Researcher: The starting design is an antibody Fv against a putative transcriptional regulator from Micromonosporaceae.

Target, possibly a single domain: MIAASRFVTAHALFEGRADLEGYPFQLLGVVSQRGTGTENLSAALAGAEMLIPYGWELVNVSEFTGSNHACAVMRRKAARFPVAGEPTP

Starting design: VH: QVQLVQSGAEVKKPGSSVKVSCKASGGTSSDLNINWVRQAPGQGLEWMGGIISDDDFTNYAQKFQGRVTITADKSTSTAYMELSSLRSEDTAVYYCARLQWKDGYSLVYMAVWGQGTTVTVSS VL: QSVLTQPPSASGTPGQRVTISCSGSSSNMDRFYINWYQQLPGTAPKLLIYDNNKRASGVPDRFSGSKSGTSASLAISGLQSEDEADYYCAALDIIKGRHVFGGGIKLTVL

Co-folded model of the target and the binder:
């Protein structure tokens, strides 16, 4: 349902309607747009925190120009591939 | 204060269908978020599926996929659960429930349950 | 699919502290924000604890919740005869969009 848009609302995550099973992309935006600026930031970060145990990491927090909407940009964690000569982590 | 009132008890034959209603009162919200949970006699709670009416979003437990249909009528604030091809194992109390964060900001969880609807499937 | 497992029964005497458990797996328990429900005989479930350790409105502070490792716990201090009920842990799997309930545990107050 949300795969083509590359974002989900924090509200959808809280309500269990995001349906991220099978989401194919490496990046995902968690957006909040219904509250005030601080409410939207709080909700976006809460949604981001919910995703961390599922293998996502926070990349950036940004806002949409001309609004008080907040977006937490998430990235799938990947196995780090050693570069030749680097120690394995 | 939101309350959920369900339709009355039903006795059904194997192979038939049942449709249980769940009316939300205490508001005229078009934003119904209703889950259906059943409990067979002496057994635990089993989530069947749910609906979020704003998006006509439904999600079903895999066990019930293909036999359950969950719908909502926003104008009457009523959700429905229809279970088809009934078997004796479907004898249970069927609950509707609003199980969600109140909103993304208050950090308060809301759990409001209907009174339950007993469905008995017997030959 | 996520599985929450509870022992089938527990018991205690009035005034004691009892702990009711709920087990998941190492791959799913850190994802879950655990809710606890009390179900008295013949009634609908009632929310006691949400978000692992937060009490719902009107719930006495003798009920407390915690989560550690692959397990979640509901503790009831000052046990009363009215606490005789079934207790369920529950979670929302936000990736699958599905609610999960433990099998329930029957608490008997002797």
């Amino acid at each position: 349902m949300i795969a083509a848009s590359r974002f989900v609302t924090a509200h959808a995550l809280f309500e269990g309607r995001a349906d991220l099973e099978g989401y194919p992309f490496q990046l995902l935006g968690v957006v909040s747009q219904r509250g005030t600026g601080t409410e939207n930031l709080s909700a976006a970060l809460a949604g981001a925190e919910m995703l961390i145990p599922y293998g996502w990491e926070l990349v950036n927090v940004s806002e949409f120009t001309g609004s008080n909407h907040a977006c937490a940009v998430m990235r799938r964690k990947a196995a780090r591939f050693p570069v030749a000569g680097e120690p394995t982590p | 204060q939101v309350q959920l009132v369900q339709s009355g008890a039903e006795v059904k034959k194997p192979g038939s269908s049942v449709k249980v209603s769940c009316k939300a009162s205490g508001g005229t919200s078009s934003d119904l978020n209703i889950n259906w949970v059943r409990q067979a006699p002496g057994q635990g709670l089993e989530w069947m599926g749910g609906i979020i009416s704003d998006d006509d979003f439904t999600n079903y437990a895999q066990k019930f996929q293909g036999r359950v249909t969950i719908t909502a009528d926003k104008s009457t604030s009523t959700a429905y659960m229809e279970l088809s091809s009934l078997r004796s194992e479907d004898t249970a109390v069927y609950y509707c429930a609003r199980l969600q964060w109140k909103d993304g900001y208050s950090l308060v969880y809301m759990a409001v349950w209907g009174q339950g609807t007993t469905v008995t499937v017997s030959s | 699919q996520s599985v929450l497992t509870q022992p089938p029964s527990a018991s205690g005497t009035p005034g004691q502290r009892v702990t009711i458990s709920c087990s998941g797996s190492s791959s799913n328990m850190d994802r879950f924000y655990i809710n606890w429900y009390q179900q008295l005989p013949g009634t609908a479930p009632k929310l006691l604890i949400y978000d692992n350790n937060k009490r719902a409105s009107g719930v006495p502070d003798r009920f407390s919740g915690s989560k550690s490792g692959t397990s979640a716990s509901l503790a009831i201090s000052g046990l009363q005869s009215e606490d005789e009920a079934d207790y369920y842990c529950a979670a929302l799997d936000i990736i699958k969009g599905r609610h999960v309930f433990g099998g329930g545990i029957k608490l008997t107050v002797l």

How does it sit?

Modeller: The prediction cannot place it reliably on the target. Every structure and effect here is computed, not measured, with outcomes reflecting how a model rates the predicted interface. HC and LC mark the binder's heavy and light chain residues, numbered sequentially along each chain rather than by an antibody scheme.

Researcher: What does the first round, LC R31F+I94R in CDR-L1 and CDR-L3, do?

Modeller: Neither original residue has dependable contacts, and the pair scores below the start, which remains the baseline. A positive charge moves between loops and an aromatic ring is added, but the variant is also unplaced, so no contact explains the result.

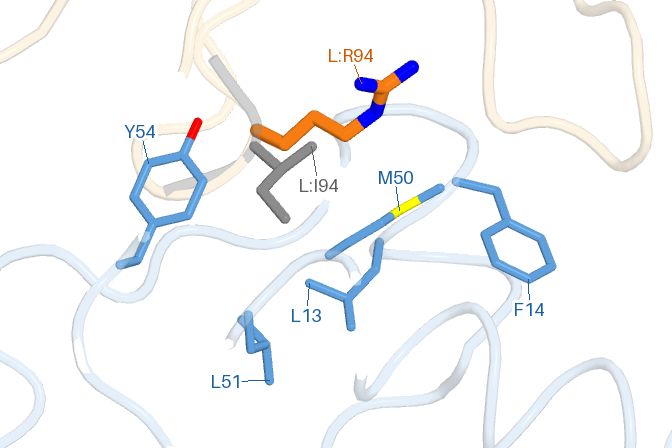
LC I94R near target L13, M50 and Y54, with the old side chain gray, the new one orange and target residues blue. Only one of the repeated predictions is pictured each time, with dashes for its possible hydrogen bonds; some don't hold up in repeat predictions, and the text doesn't count them.

Researcher: And LC R31S+I95L, in the same loops?

Modeller: The old contacts are again unknown, and the calculation disfavors the pair. Serine removes a charge and leucine shifts a branch, but without a settled pose I cannot say which matters.

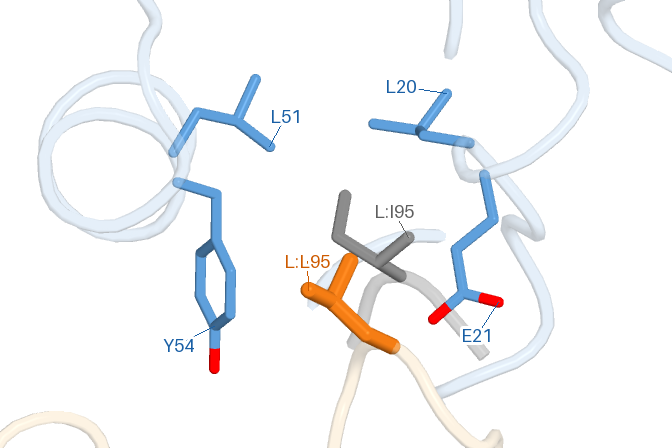
LC I95L beside target L20, E21, L51 and Y54.

Researcher: What about LC I94D alone?

Modeller: The isoleucine has no assignable partners in this baseline. With aspartate, the modelled interaction gets weaker and the placement stays uncertain. Trading a hydrophobic group for a charge may be costly, though that rests on chemistry alone.

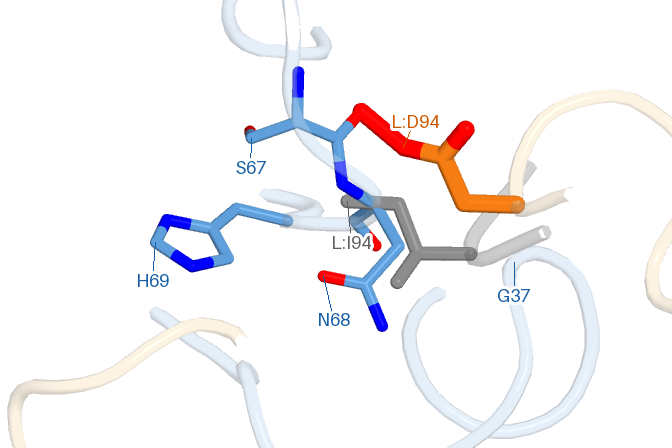
LC I94D near target G37, S67, N68 and H69, with the old binder laid onto the new pose.

Researcher: How does LC K96Y, further along CDR-L3, fare?

Modeller: I cannot tell what the lysine touches here. Tyrosine scores below it, and with the binder still unplaced, there is no structural explanation.

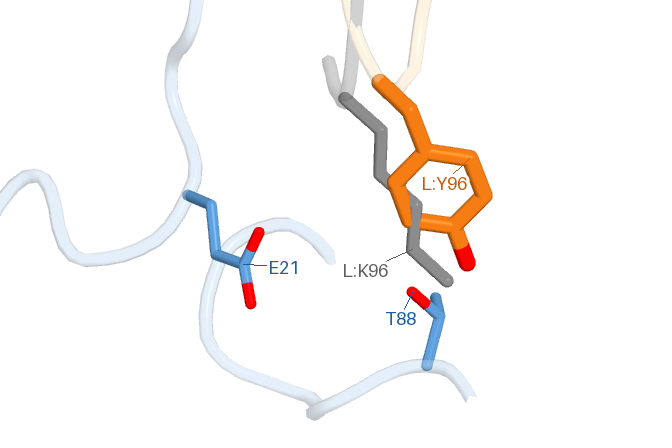
LC K96Y with target E21 and T88.

Researcher: What happens with HC G104E in CDR-H3?

Modeller: The glycine's surroundings are uncertain too. The modelled interaction gets stronger, making this the baseline. A credible pose appears, with the glutamate resting against target F14 and A43. Its methylene groups may supply packing that glycine lacks, or it may restrict a flexible loop.

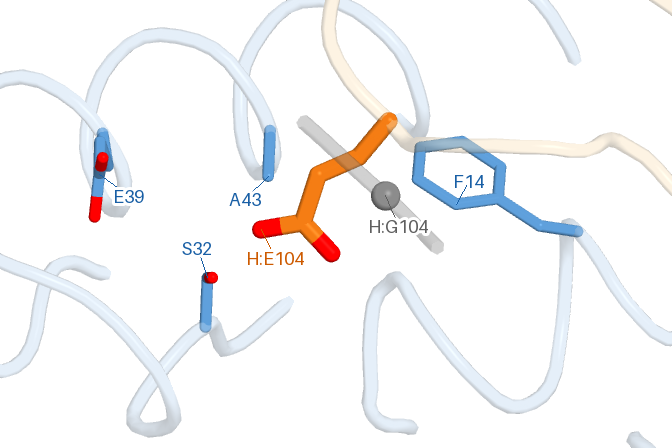
HC G104E among target F14, S32, E39 and A43.

Researcher: On that background, what does LC I94N do?

Modeller: The isoleucine now lies against target M50 and Y54. Asparagine scores far below the baseline, and the pose becomes unreliable. It is similar in size, but its polar amide probably suits those methionine and aromatic surfaces poorly.

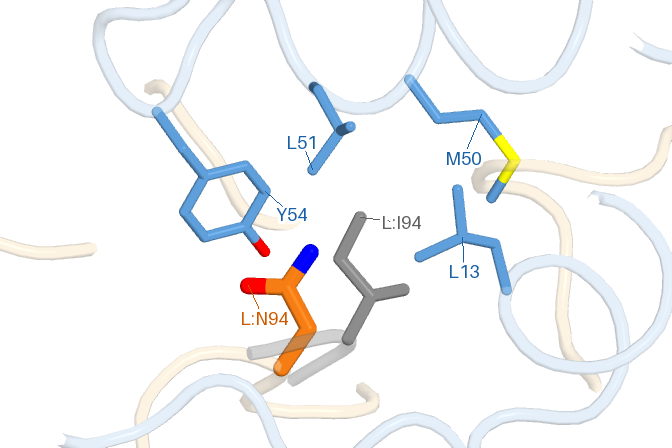
LC I94N laid onto the earlier design's pose, near target L13, M50, L51 and Y54.

Researcher: And HC L107P + LC R31G?

Modeller: HC L107, in CDR-H3, only grazes target F14. LC R31 hydrogen-bonds to the backbone of target P53, leans on target Y54 and bonds to it through its own backbone. The pair is strongly favored by the calculation, and both changes join the baseline.

The binder shifts. The proline meets target M50, while the glycine just brushes target P53 and Y54. HC D55 gains a salt bridge to target R17, HC Y105 reaches target A43, and HC V108 forms a backbone-to-backbone hydrogen bond with target F14. Packing is lost between HC N33 and target E15, HC F57 and target M1, and HC E104 and target F14. Proline may stiffen its loop while glycine makes room for the new seating, but this round cannot divide the credit.

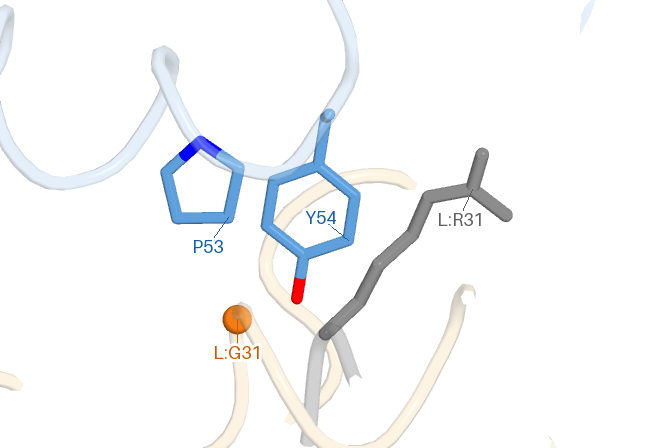
LC R31G beside target P53 and Y54.

Researcher: What comes of HC D55N + LC I94G?

Modeller: HC D55, in CDR-H2, holds that bridge to target R17, and LC I94 covers target L13, M50 and Y54. The modelled interaction gets weaker. Asparagine only skims target E15 and R17, and glycine makes faint contact with target L13, A18, M50 and L51. HC Y105 trades target S42 for E39, and HC P107 adds target F14. Losing the charge pair, the hydrophobic packing or both could account for the drop.

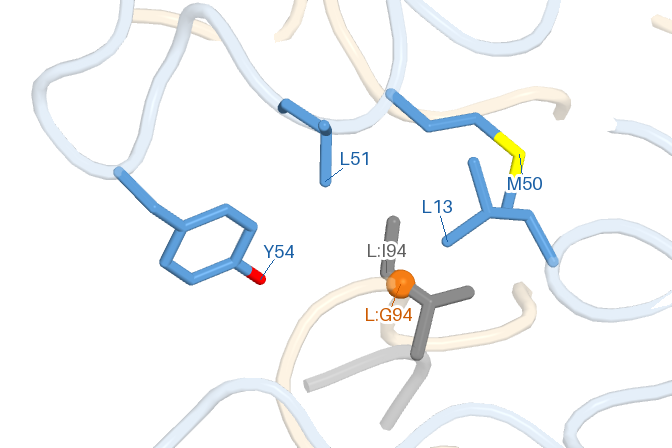
LC I94G with target L13, M50, L51 and Y54.

Researcher: How about LC F32S+I95H?

Modeller: LC F32 hardly reaches target Y54. LC I95 sits against target L20 and Y54, its backbone hydrogen-bonded to those of target L20 and E21. The variant scores about level, so the baseline stands.

Serine lightly touches target M50 and Y54, and histidine keeps the packing and the bond to target L20. LC K96 loses its salt bridge to target E21 and LC I94 leaves target Y54, but LC D93 now packs and hydrogen-bonds there, and HC P107 meets target F14. These gains and losses may cancel.

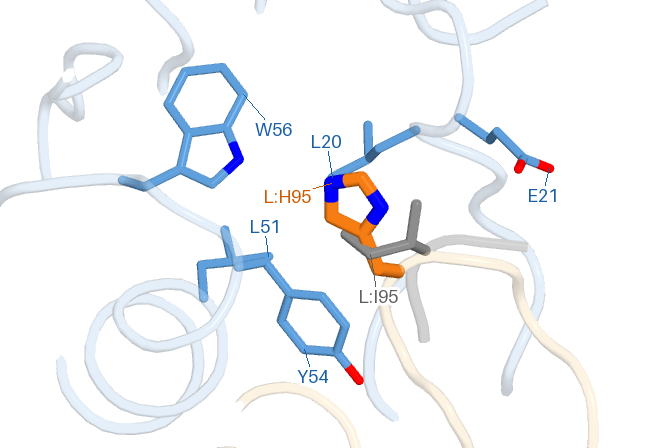
LC I95H among target L20, E21, L51, Y54 and W56.

Researcher: What does HC S106V do in CDR-H3?

Modeller: The serine makes only glancing contact with target F14. Valine scores above it and is carried forward. It just grazes target F14 and M50, while HC Y105 gains packing against target F14 and HC E104 loses a hydrogen bond to target H11. With so little direct contact, the branched side chain may act by shaping the loop.

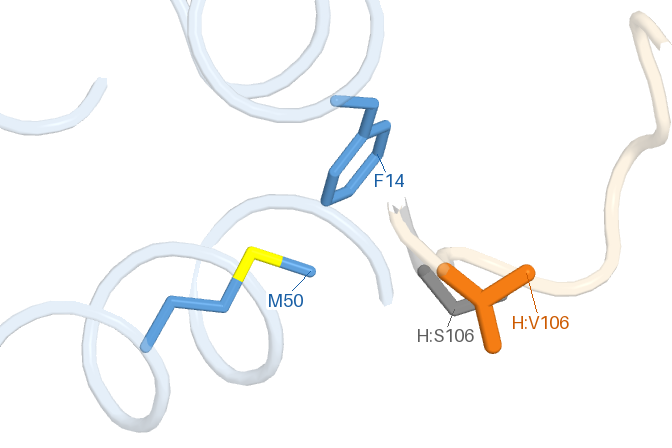
HC S106V near target F14 and M50.

Researcher: And LC I94M?

Modeller: The isoleucine still rests on target M50 and Y54. Methionine makes the modelled interaction much weaker, leaving no trustworthy pose. Hydrophobicity alone seems insufficient: the site probably prefers a compact, branched shape to a long, flexible one.

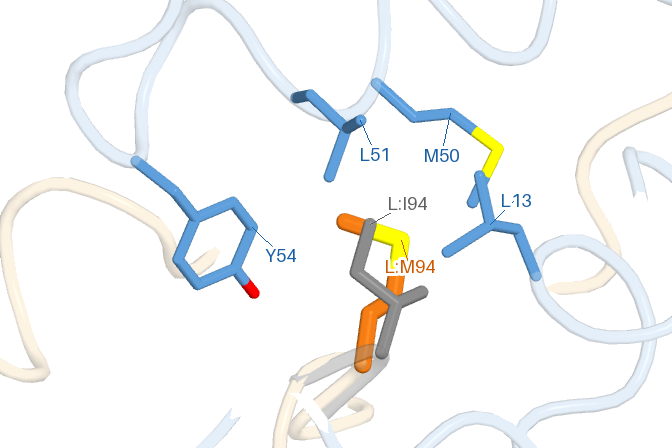
LC I94M beside target L13, M50, L51 and Y54.

Researcher: What about LC L92H, also in CDR-L3?

Modeller: The leucine lies against target G16, in a loop. Histidine is heavily disfavored by the calculation, and the binder's position becomes uncertain. Glycine leaves the target backbone open to close approach, and a polar ring may fit there badly.

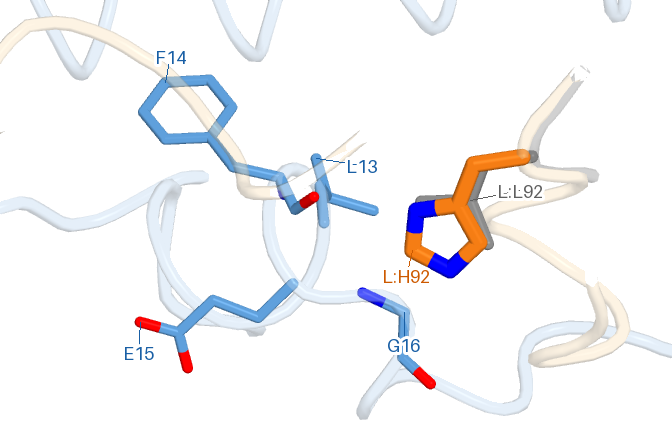
LC L92H laid onto the earlier design's pose, near target L13, F14, E15 and G16.

Researcher: How does HC Y105W + LC L92I compare?

Modeller: HC Y105 nestles against target F14, S42 and A43, all helical, and hydrogen-bonds to the backbone of target E39. LC L92 touches target G16. The pair scores below the baseline.

Tryptophan contacts target H11, F14, A43 and A46 without that hydrogen bond, and isoleucine moves to target E15. Some contacts appear elsewhere, including a hydrogen bond from HC N33 to target E15. However, HC V108 loses its backbone bond to target F14, HC P107 leaves target M50 and HC I52 leaves target E15. Either new shape could be nudging the loops out of register.

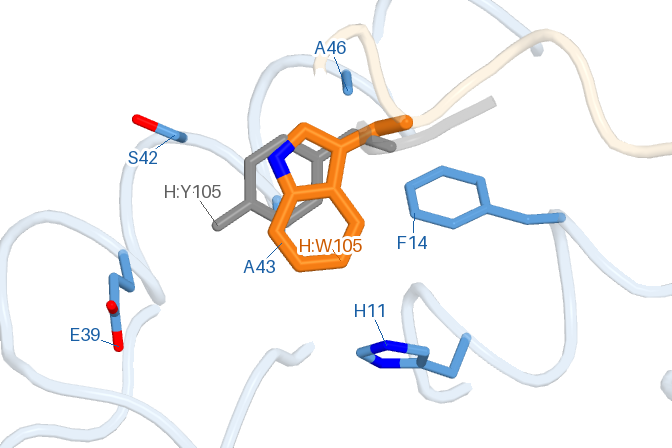
HC Y105W among target H11, F14, E39, S42, A43 and A46.

Researcher: And LC L92N by itself?

Modeller: This again replaces the leucine on target G16. The modelled interaction gets far weaker, with no dependable placement. Asparagine branches much as leucine does, so together with histidine it suggests that polarity is poorly tolerated here.

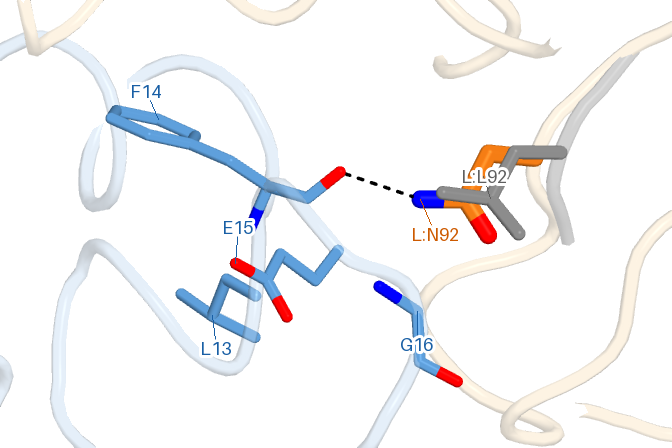
LC L92N with target L13, F14, E15 and G16.

Researcher: What does HC Y105A give?

Modeller: The tyrosine spans target F14, S42 and A43 and bonds to the backbone of target E39. The calculation disfavors alanine, which retains only the contact with target F14. It probably lacks the reach to bridge the two helical patches, and it has no hydroxyl to offer.

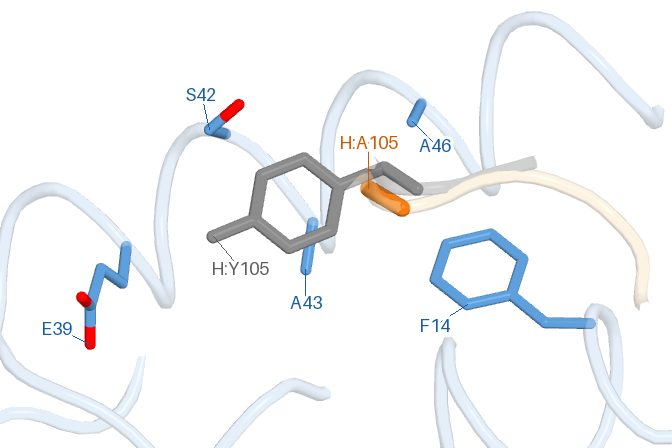
HC Y105A near target F14, E39, S42, A43 and A46.

Researcher: What about HC F57Y+P107Y?

Modeller: HC F57, in CDR-H2, leans on target R17, and HC P107 on target M50. This variant scores far below the baseline and cannot be placed confidently. Replacing proline with a bulky ring may disturb CDR-H3, but the hydroxyl added in CDR-H2 could also contribute.

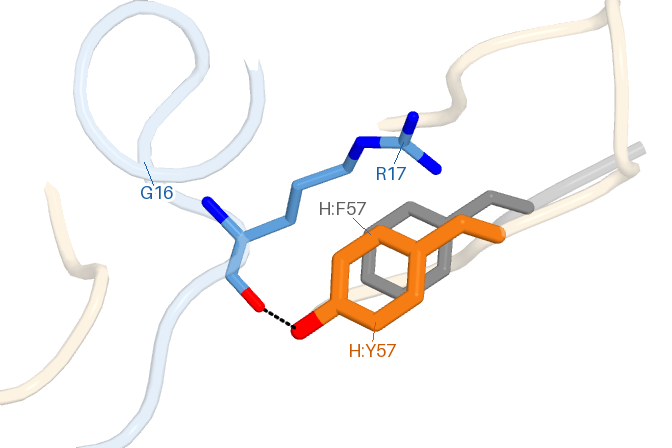
HC F57Y beside target G16 and R17.

Researcher: And LC G31R, restoring the starting residue?

Modeller: In this baseline, the glycine's backbone hydrogen-bonds to target Y54. Arginine is strongly disfavored by the calculation, and no reliable pose remains. This isolates glycine as important in the present background. Arginine made contacts before the binder shifted, so the newer seating may lack room for it or need glycine's backbone freedom.

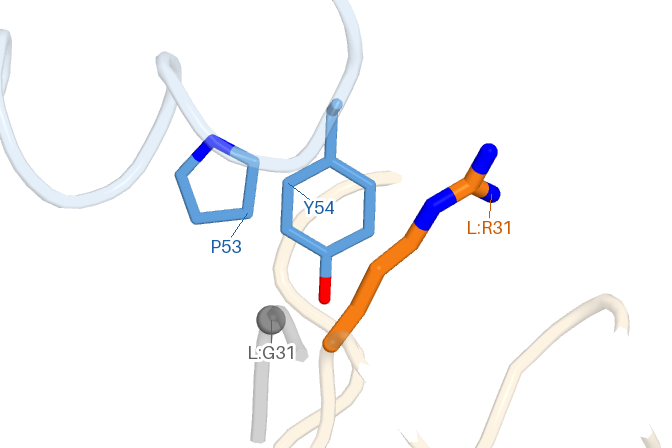
LC G31R with target P53 and Y54.

Researcher: Which design is best overall?

Modeller: The one carrying HC G104E+S106V+L107P and LC R31G. It scores far above the start, with moderate confidence in its predicted interface.

Its sequence: VH: QVQLVQSGAEVKKPGSSVKVSCKASGGTSSDLNINWVRQAPGQGLEWMGGIISDDDFTNYAQKFQGRVTITADKSTSTAYMELSSLRSEDTAVYYCARLQWKDEYVPVYMAVWGQGTTVTVSS VL: QSVLTQPPSASGTPGQRVTISCSGSSSNMDGFYINWYQQLPGTAPKLLIYDNNKRASGVPDRFSGSKSGTSASLAISGLQSEDEADYYCAALDIIKGRHVFGGGIKLTVL

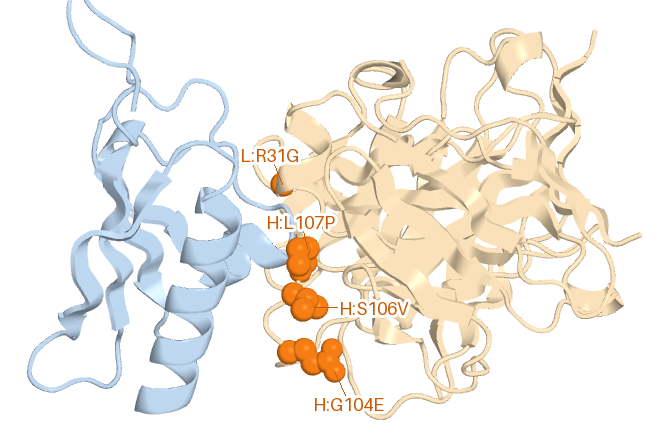
The whole final complex, with the target pale blue, the binder pale orange and side chains that differ from the start as orange spheres.

Researcher: What does this target want from a binder?

Modeller: The predictions favor closely fitted hydrophobic contact around target F14, M50 and Y54. In CDR-H3, that means the ring and hydroxyl of HC Y105, HC P107 against target M50, and HC V108 bonding backbone to backbone with target F14. HC E104 and V106 help, perhaps through loop shape, while the proline's own contribution is never isolated.

On the light chain, they favor tiny LC G31 beside target Y54, branched, nonpolar LC I94 on target M50 and Y54, and LC L92 on target G16. LC I95 pairs with the target L20 backbone and appears more tolerant of substitution. Complementary charges complete the modelled site: HC D55 meets target R17, alongside packing from HC I52 and F57, and LC K96 meets target E21.

The predictions argue against polar residues replacing LC L92 or I94, methionine replacing LC I94, arginine replacing LC G31, and trimming HC Y105 to alanine.